Mutating a minibinder against ribosomal protein uL10

The target is large ribosomal subunit protein uL10 from Nitrospirota.

Target sequence: MDRTEKQAVVDKLHERFSRSRAAVLADYRGLTVEEVTGLRKKLRDSGVDLKVVKNTLARRAAQGTPAEGLAAHLRGPMAIALSYGDPVAPARLLAEFAKGQEKVKIMGGVVEGVFLDAAGIRRVAELPGLNALRGKIAGLLSAPAGRLVGVLAAPGGQVARVLKARAEAGS

Starting binder sequence: HMSEDERRKAEMAAIGQEIVDALSEEIQELENKIRENDRKGKAHLNQKFKEDVTIKKLLRARFRQRMAEL

A model of the two together, with the target as the first chain:
Amino acid sequence: MDRTEKQAVVDKLHERFSRSRAAVLADYRGLTVEEVTGLRKKLRDSGVDLKVVKNTLARRAAQGTPAEGLAAHLRGPMAIALSYGDPVAPARLLAEFAKGQEKVKIMGGVVEGVFLDAAGIRRVAELPGLNALRGKIAGLLSAPAGRLVGVLAAPGGQVARVLKARAEAGS
Amino acid sequence: HMSEDERRKAEMAAIGQEIVDALSEEIQELENKIRENDRKGKAHLNQKFKEDVTIKKLLRARFRQRMAEL
Repeated sequence: MDRTEKQAVVDKLHERFSRSRAAVLADYRGLTVEEVTGLRKKLRDSGVDLKVVKNTLARRAAQGTPAEGLAAHLRGPMAIALSYGDPVAPARLLAEFAKGQEKVKIMGGVVEGVFLDAAGIRRVAELPGLNALRGKIAGLLSAPAGRLVGVLAAPGGQVARVLKARAEAGS
Repeated sequence: HMSEDERRKAEMAAIGQEIVDALSEEIQELENKIRENDRKGKAHLNQKFKEDVTIKKLLRARFRQRMAEL
């Protein structure tokens, strides 16, 4: 790949990083072609692009974008899962896929311009979906807020106080 | 007079809004801490606060979106 072709790859990826709301890094070594194809399809069905690009080109492309924080963490063979709409989707889908496929490892990512390590990305993946929120809000009308607080937020915050007050008042 | 379904939707909306407001207060407190550390030359202490703000903003956006669909 000559310098002109490399620059074209960088320019395209830079545009994608500039539009992205989340970019999650995954190590996918050892997956078969069928497994990678399945992963890519699941991600695409949810509006998540899976990109495999040389790390040196990805570092260049990330400069000056919301994904800039990725650059220091691009090591070894990595795929980049990009979302332009739902910033939670790459984390959730990769975490779900990794439950069934131990060869896939979440290595970290940038969400809304902030770098999160693998543990932080797993916290994002655990955020409730919109359908689950309907059930959790309805459950607050019927169940102790303690269970809801354990899912949504750490104890001792304003959210925890609201949920506890609702559970204690609910009869 | 509201039907049972209308009353449940109103209660769910009120609970959702209280959660959004509580998250907004928590976010503001964290952002204040970040600004204070920046002013004191302690920006290196802000990484975890920034992560927490990001996660709380995502959760707040999901509650706001769910509330708009009620």

All structures and binding outcomes here are computational predictions, and none has been measured.

Binder residue I15, on helix 1, rests against the target's L140, L141 and R166. Does I15L sacrifice binding strength? No, predicted strength is preserved. Leucine trades L141 for the target's I137, apparently an even hydrophobic exchange. The starting design remains the baseline.

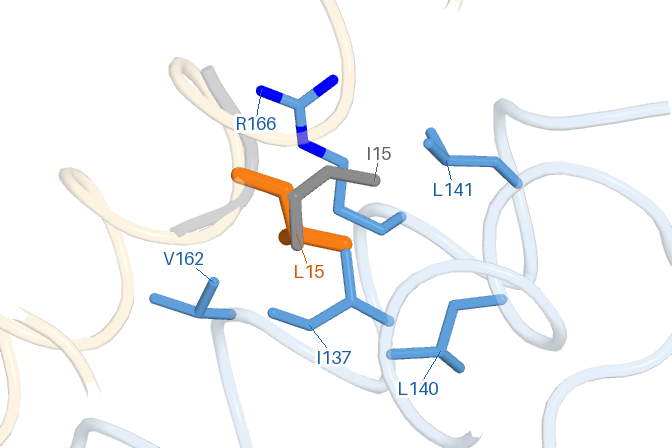
I15L near target I137, L140, L141 and R166, with the old side chain gray, the new one orange and target residues blue. The close-ups each come from a single predicted structure, whose polar contacts are dashed; only those that persist from model to model count as bonds in the text.

On binder helix 2, I55 touches the target's L116, R123 and V124. Would I55V make a stronger or weaker binder? Neither; the prediction is comparable, and I55 stays. Valine reaches only R123, so a smaller nonpolar side chain seems sufficient.

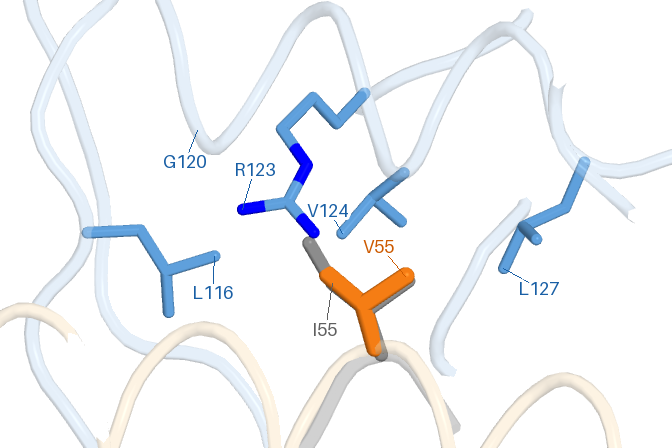
I55V beside target L116, R123 and V124.

The binder's E51 lies against target L116. What is the verdict on E51Q? It is predicted to be beneficial, and this mutant becomes the baseline. Glutamine still touches L116, though binder L58 loses target V111. Removing a negative charge near the target's D117 may explain the gain.

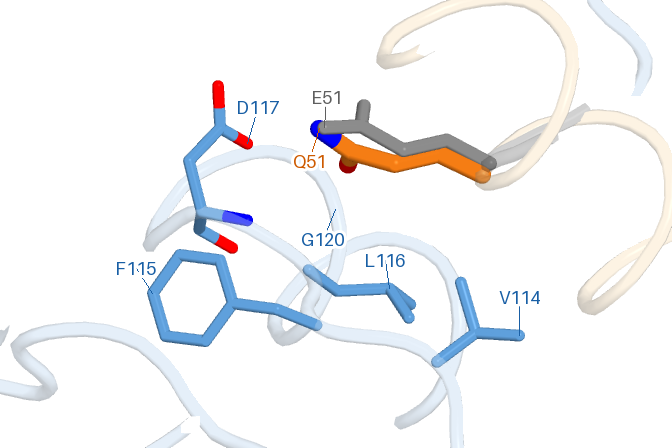
E51Q with target L116 and D117.

Binder F63 contacts target L133 and I137, while binder E69 grazes target L130 and R134. Is F63V with E69W likely to gain or lose affinity? It is likely to gain, and both mutations join the baseline. Valine keeps only L133, and tryptophan finds no lasting partner in this model. The contacts do not explain the gain, and neither mutation can be credited alone.

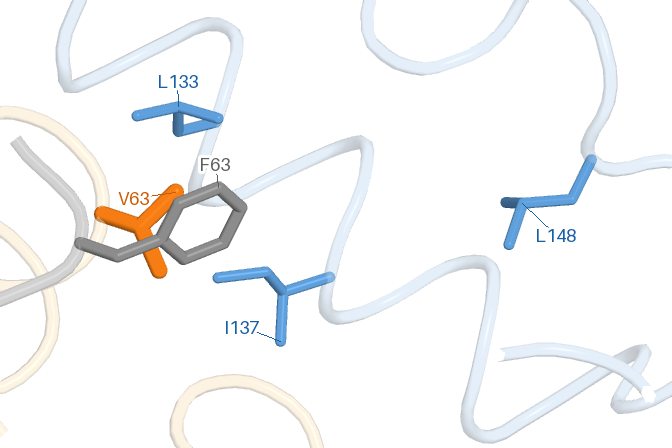
F63V near target L133, I137 and L148.

Binder A22 skims target Q158 and V162, and binder E25 has no stable contact. What happens to binding with A22L and E25N? It likely stays put, so neither is kept. Leucine meets target A165 while asparagine remains free, suggesting that this stretch contributes little.

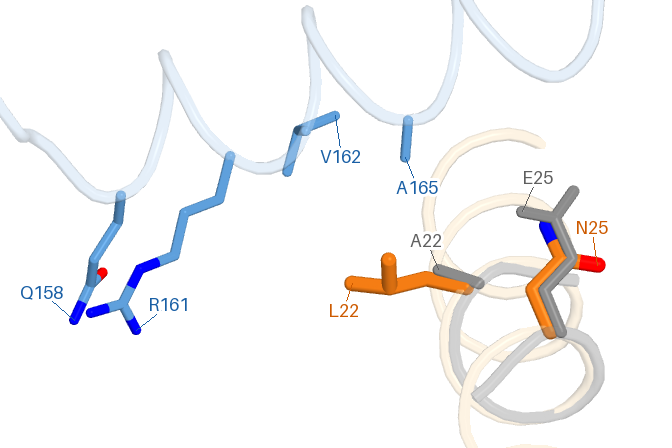
A22L and E25N near target Q158, V162 and A165.

Binder L58 nestles among the target's P87, V88, V124 and L127. What does L58R do to the interaction? It loosens the predicted interaction severely, and L58 stays. The mutant cannot be placed reliably on the target, probably because this nonpolar pocket cannot accommodate a long, charged side chain.

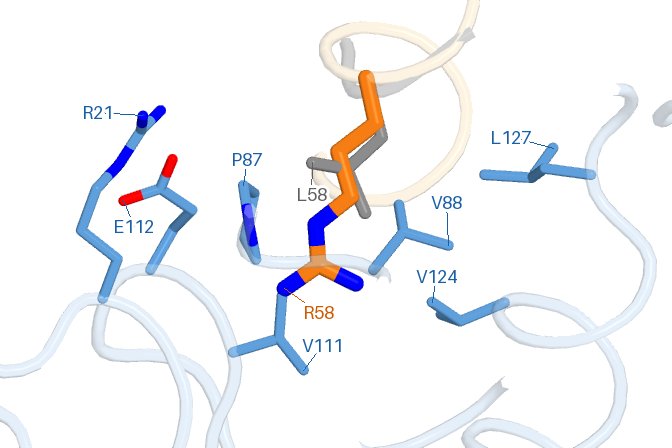
L58R laid onto the earlier pose, among target P87, V88, V124 and L127.

Binder D52 forms a salt bridge with target R123. Does D52E sacrifice binding strength? No, computed strength is preserved, and the baseline stands. Glutamate keeps the bridge, and binder L58 regains target V111. Either length of acidic side chain appears to serve.

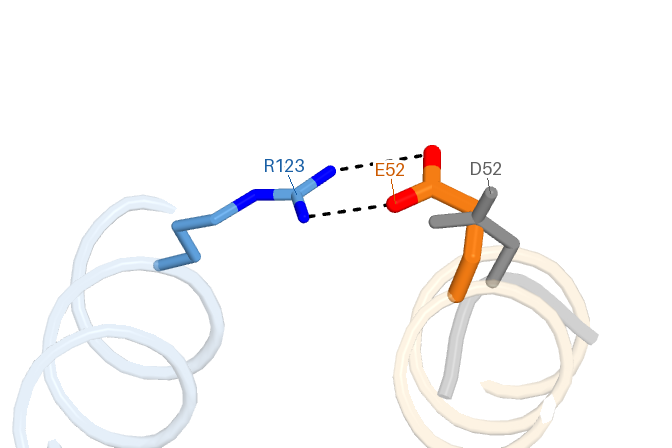
D52E facing target R123.

Binder Q51 touches target L116, and binder I55 touches target L116, R123 and V124. Would Q51N with I55Q bind more strongly or more weakly? Far more weakly, by prediction, so both are discarded. No dependable bound arrangement emerges. A polar amide in the hydrophobic seat of I55 is a plausible cause, but Q51N may share the blame.

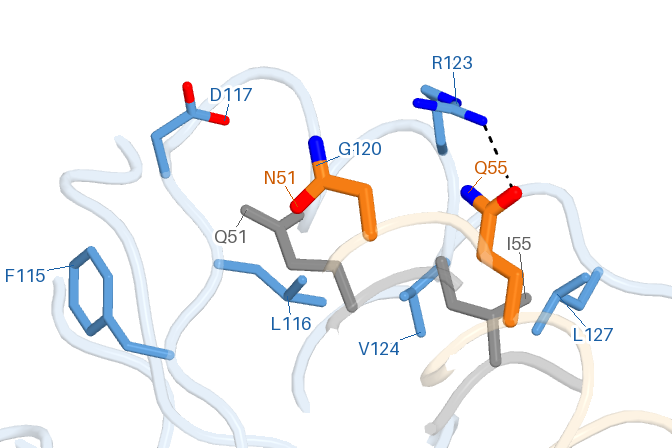
Q51N and I55Q near target L116, R123 and V124.

Binder Q51 leans on target L116. What is the verdict on the reversal Q51E? It is detrimental to modelled binding, and Q51 stays. Glutamate retains L116 but brings its charge close to target D117, supporting the idea of repulsion. Elsewhere, binder M12 gains target A138 and binder E11 loses target L141.

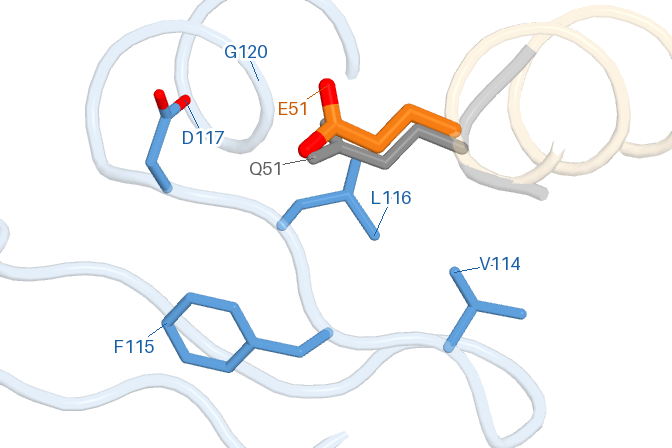
Q51E beside target L116 and D117.

Binder I15 now contacts target I137, L140, L141 and R166. Is I15D likely to gain or lose affinity? It is likely to lose, and is dropped. Aspartate holds only I137, binder E11 and M12 both lose L141, and M12 also loses I137. A charge on this hydrophobic patch seems to unsettle its neighbors too.

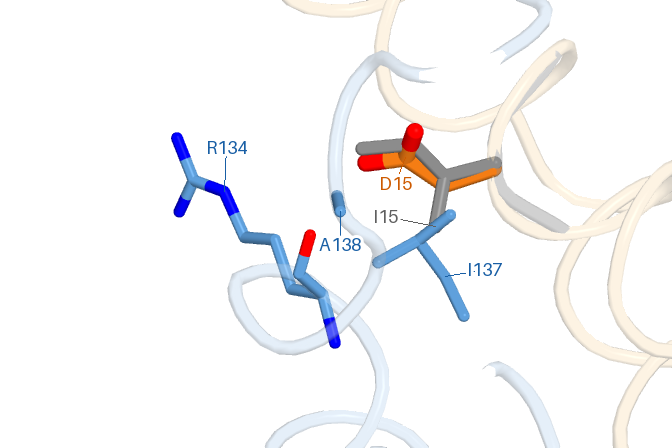
I15D near target R134, I137 and A138, with the old binder laid onto the new pose.

Binder M12 covers target I137 and L141, and binder L58 sits among target P87, V88, V124 and L127. What happens to binding with M12V and L58V? It likely goes down, leaving the baseline unchanged. V12 keeps both partners, but V58 keeps only L127. Although binder T54 gains target V114 and binder I55 gains L127, an underfilled pocket is the likelier cause; neither mutation is tested alone.

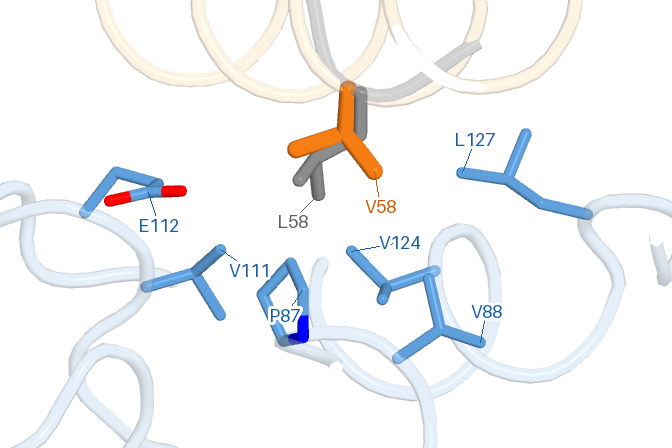
L58V among target P87, V88, V124 and L127.

Binder I55 sits against target L116, R123 and V124. What does I55R do to the interaction? It is predicted to loosen it greatly, and I55 is retained. The model finds no convincing placement. Arginine would presumably crowd a nonpolar site while setting a positive charge beside R123.

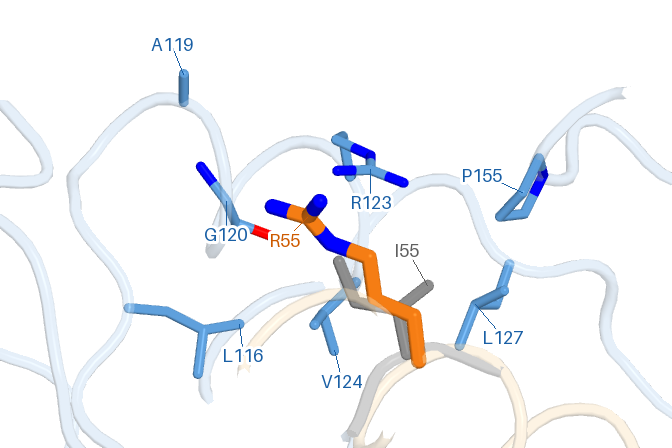
I55R laid onto the earlier pose, near target L116, R123 and V124.

Binder I15 spans target I137, L140, L141 and R166. Does I15A sacrifice binding strength? No, predicted strength holds, and the baseline stays. Alanine only brushes I137 and L141, but binder M12 and I19 pick up target A138 and L140, respectively, which may compensate. With leucine and alanine tolerated and aspartate penalized, nonpolar character seems to matter more here than size.

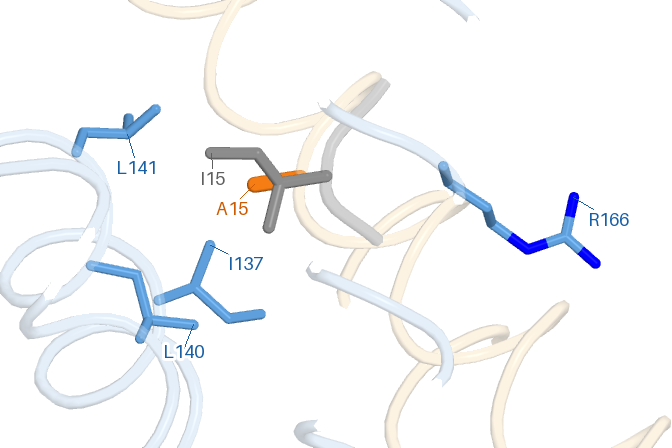
I15A with target I137, L140, L141 and R166.

Binder M12 touches target I137 and L141, and binder Q51 touches target L116. Would M12G with Q51M give a stronger or weaker binder? Weaker, in the prediction, so neither is kept. M51 holds L116 and adds target G120, while glycine scarcely reaches the old partners. Binder E11 also loses L141, and binder I15 loses I137. Glycine may cost both packing and helix stability, though its effect is not isolated.

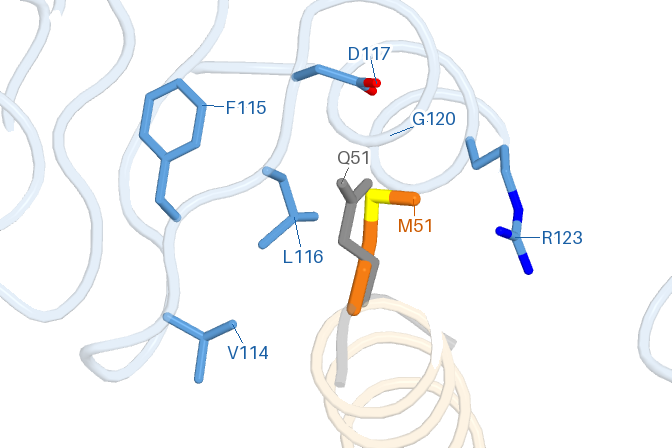
Q51M near target L116, D117 and G120.

Binder R66 lies against target R134, one positive charge close to another. What is the verdict on R66F? It is computed to be beneficial, and becomes the baseline. Phenylalanine contacts target L133, R134 and I137, probably replacing repulsion with hydrophobic packing. Binder R62 shifts from target V88 to L130 and L133, binder I19 gains I137, and binder I15 loses target R166.

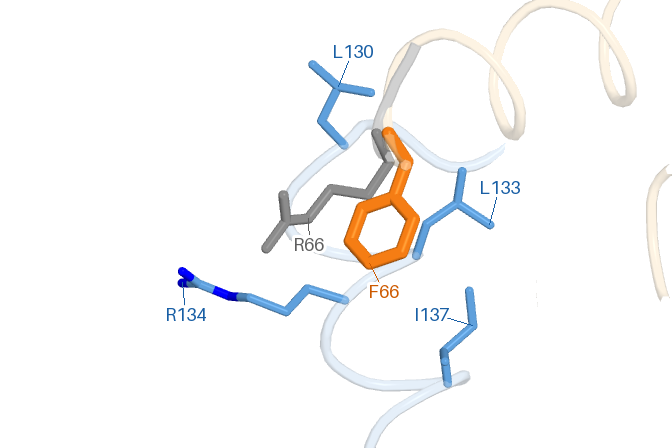
R66F beside target L130, L133, R134 and I137.

Binder F66 rests on target L133, R134 and I137. Is F66N likely to gain or lose affinity? It is likely to lose, so F66 stays. Asparagine keeps R134 and hydrogen bonds to the backbone of target L130, but leaves L133 and I137. Among other shifts, binder R62 loses its hydrogen bond to the backbone of target P128. Since asparagine is also uncharged, the ring's packing appears to matter beyond charge removal.

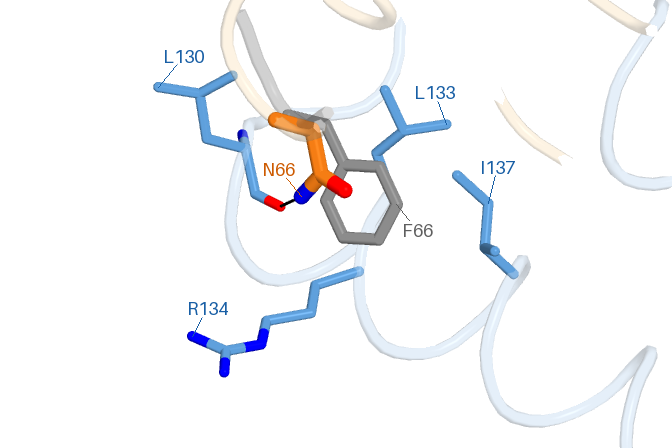
F66N with target L130, L133, R134 and I137.

Binder E18 has no persistent target contact in the baseline. What happens to binding with E18K? It likely stays put, and E18 remains. Lysine finds no partner either, which may be why reversing the charge matters so little.

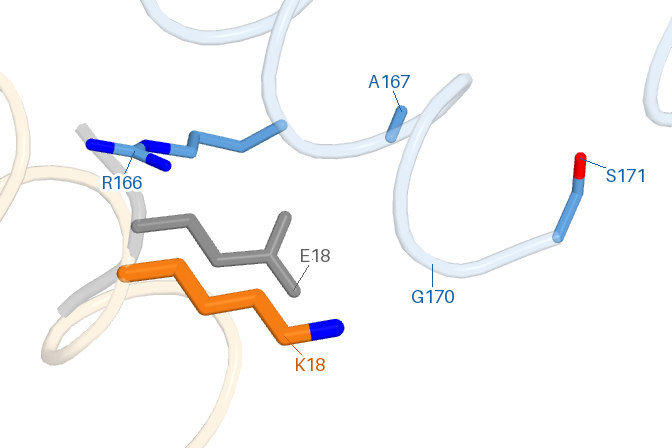
E18K near target R166, A167, G170 and S171.

Binder E11 touches target L141, and binder I19 touches target I137. What do E11D and I19K do to the interaction? Nothing notable; it is expected to hold, and neither is adopted. Aspartate keeps L141, adds target V162 and forms a salt bridge with target R166, while lysine disengages. A gain and a loss may cancel, or both may be minor.

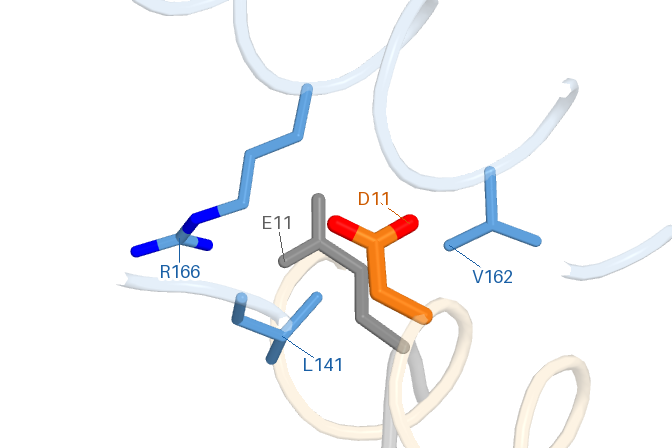
E11D beside target L141, V162 and R166.

The best design carries E51Q, F63V, R66F and E69W. It is predicted to bind far better than the start, with a confidently modelled interface in which its W69 now touches target L130 and R134.

Final binder sequence: HMSEDERRKAEMAAIGQEIVDALSEEIQELENKIRENDRKGKAHLNQKFKQDVTIKKLLRARVRQFMAWL

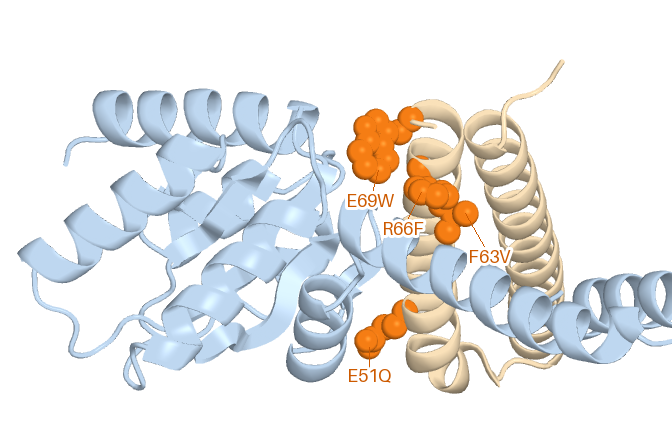
The final complex, with the target pale blue, the binder pale orange and side chains that differ from the start as orange spheres.

The predictions favor a binder anchored by a hydrophobic face on helix 2: isoleucine or valine at 55, leucine at 58 against target P87, V124 and L127, and phenylalanine at 66 across target L133, R134 and I137. Around these, they favor glutamine over glutamate at 51, accept either acid at 52 opposite target R123, and support V63 and W69, tested only as a pair.

On helix 1, they favor nonpolar side chains at 12 and 15 facing target I137 and L141, while binder positions 18, 22 and 25 appear permissive. They disfavor arginine at 55 or 58, aspartate at 15, asparagine at 66, and like charges beside target D117 or R134. On the less certain evidence of paired mutations, they also disfavor glutamine at 55, valine at 58 and glycine at 12.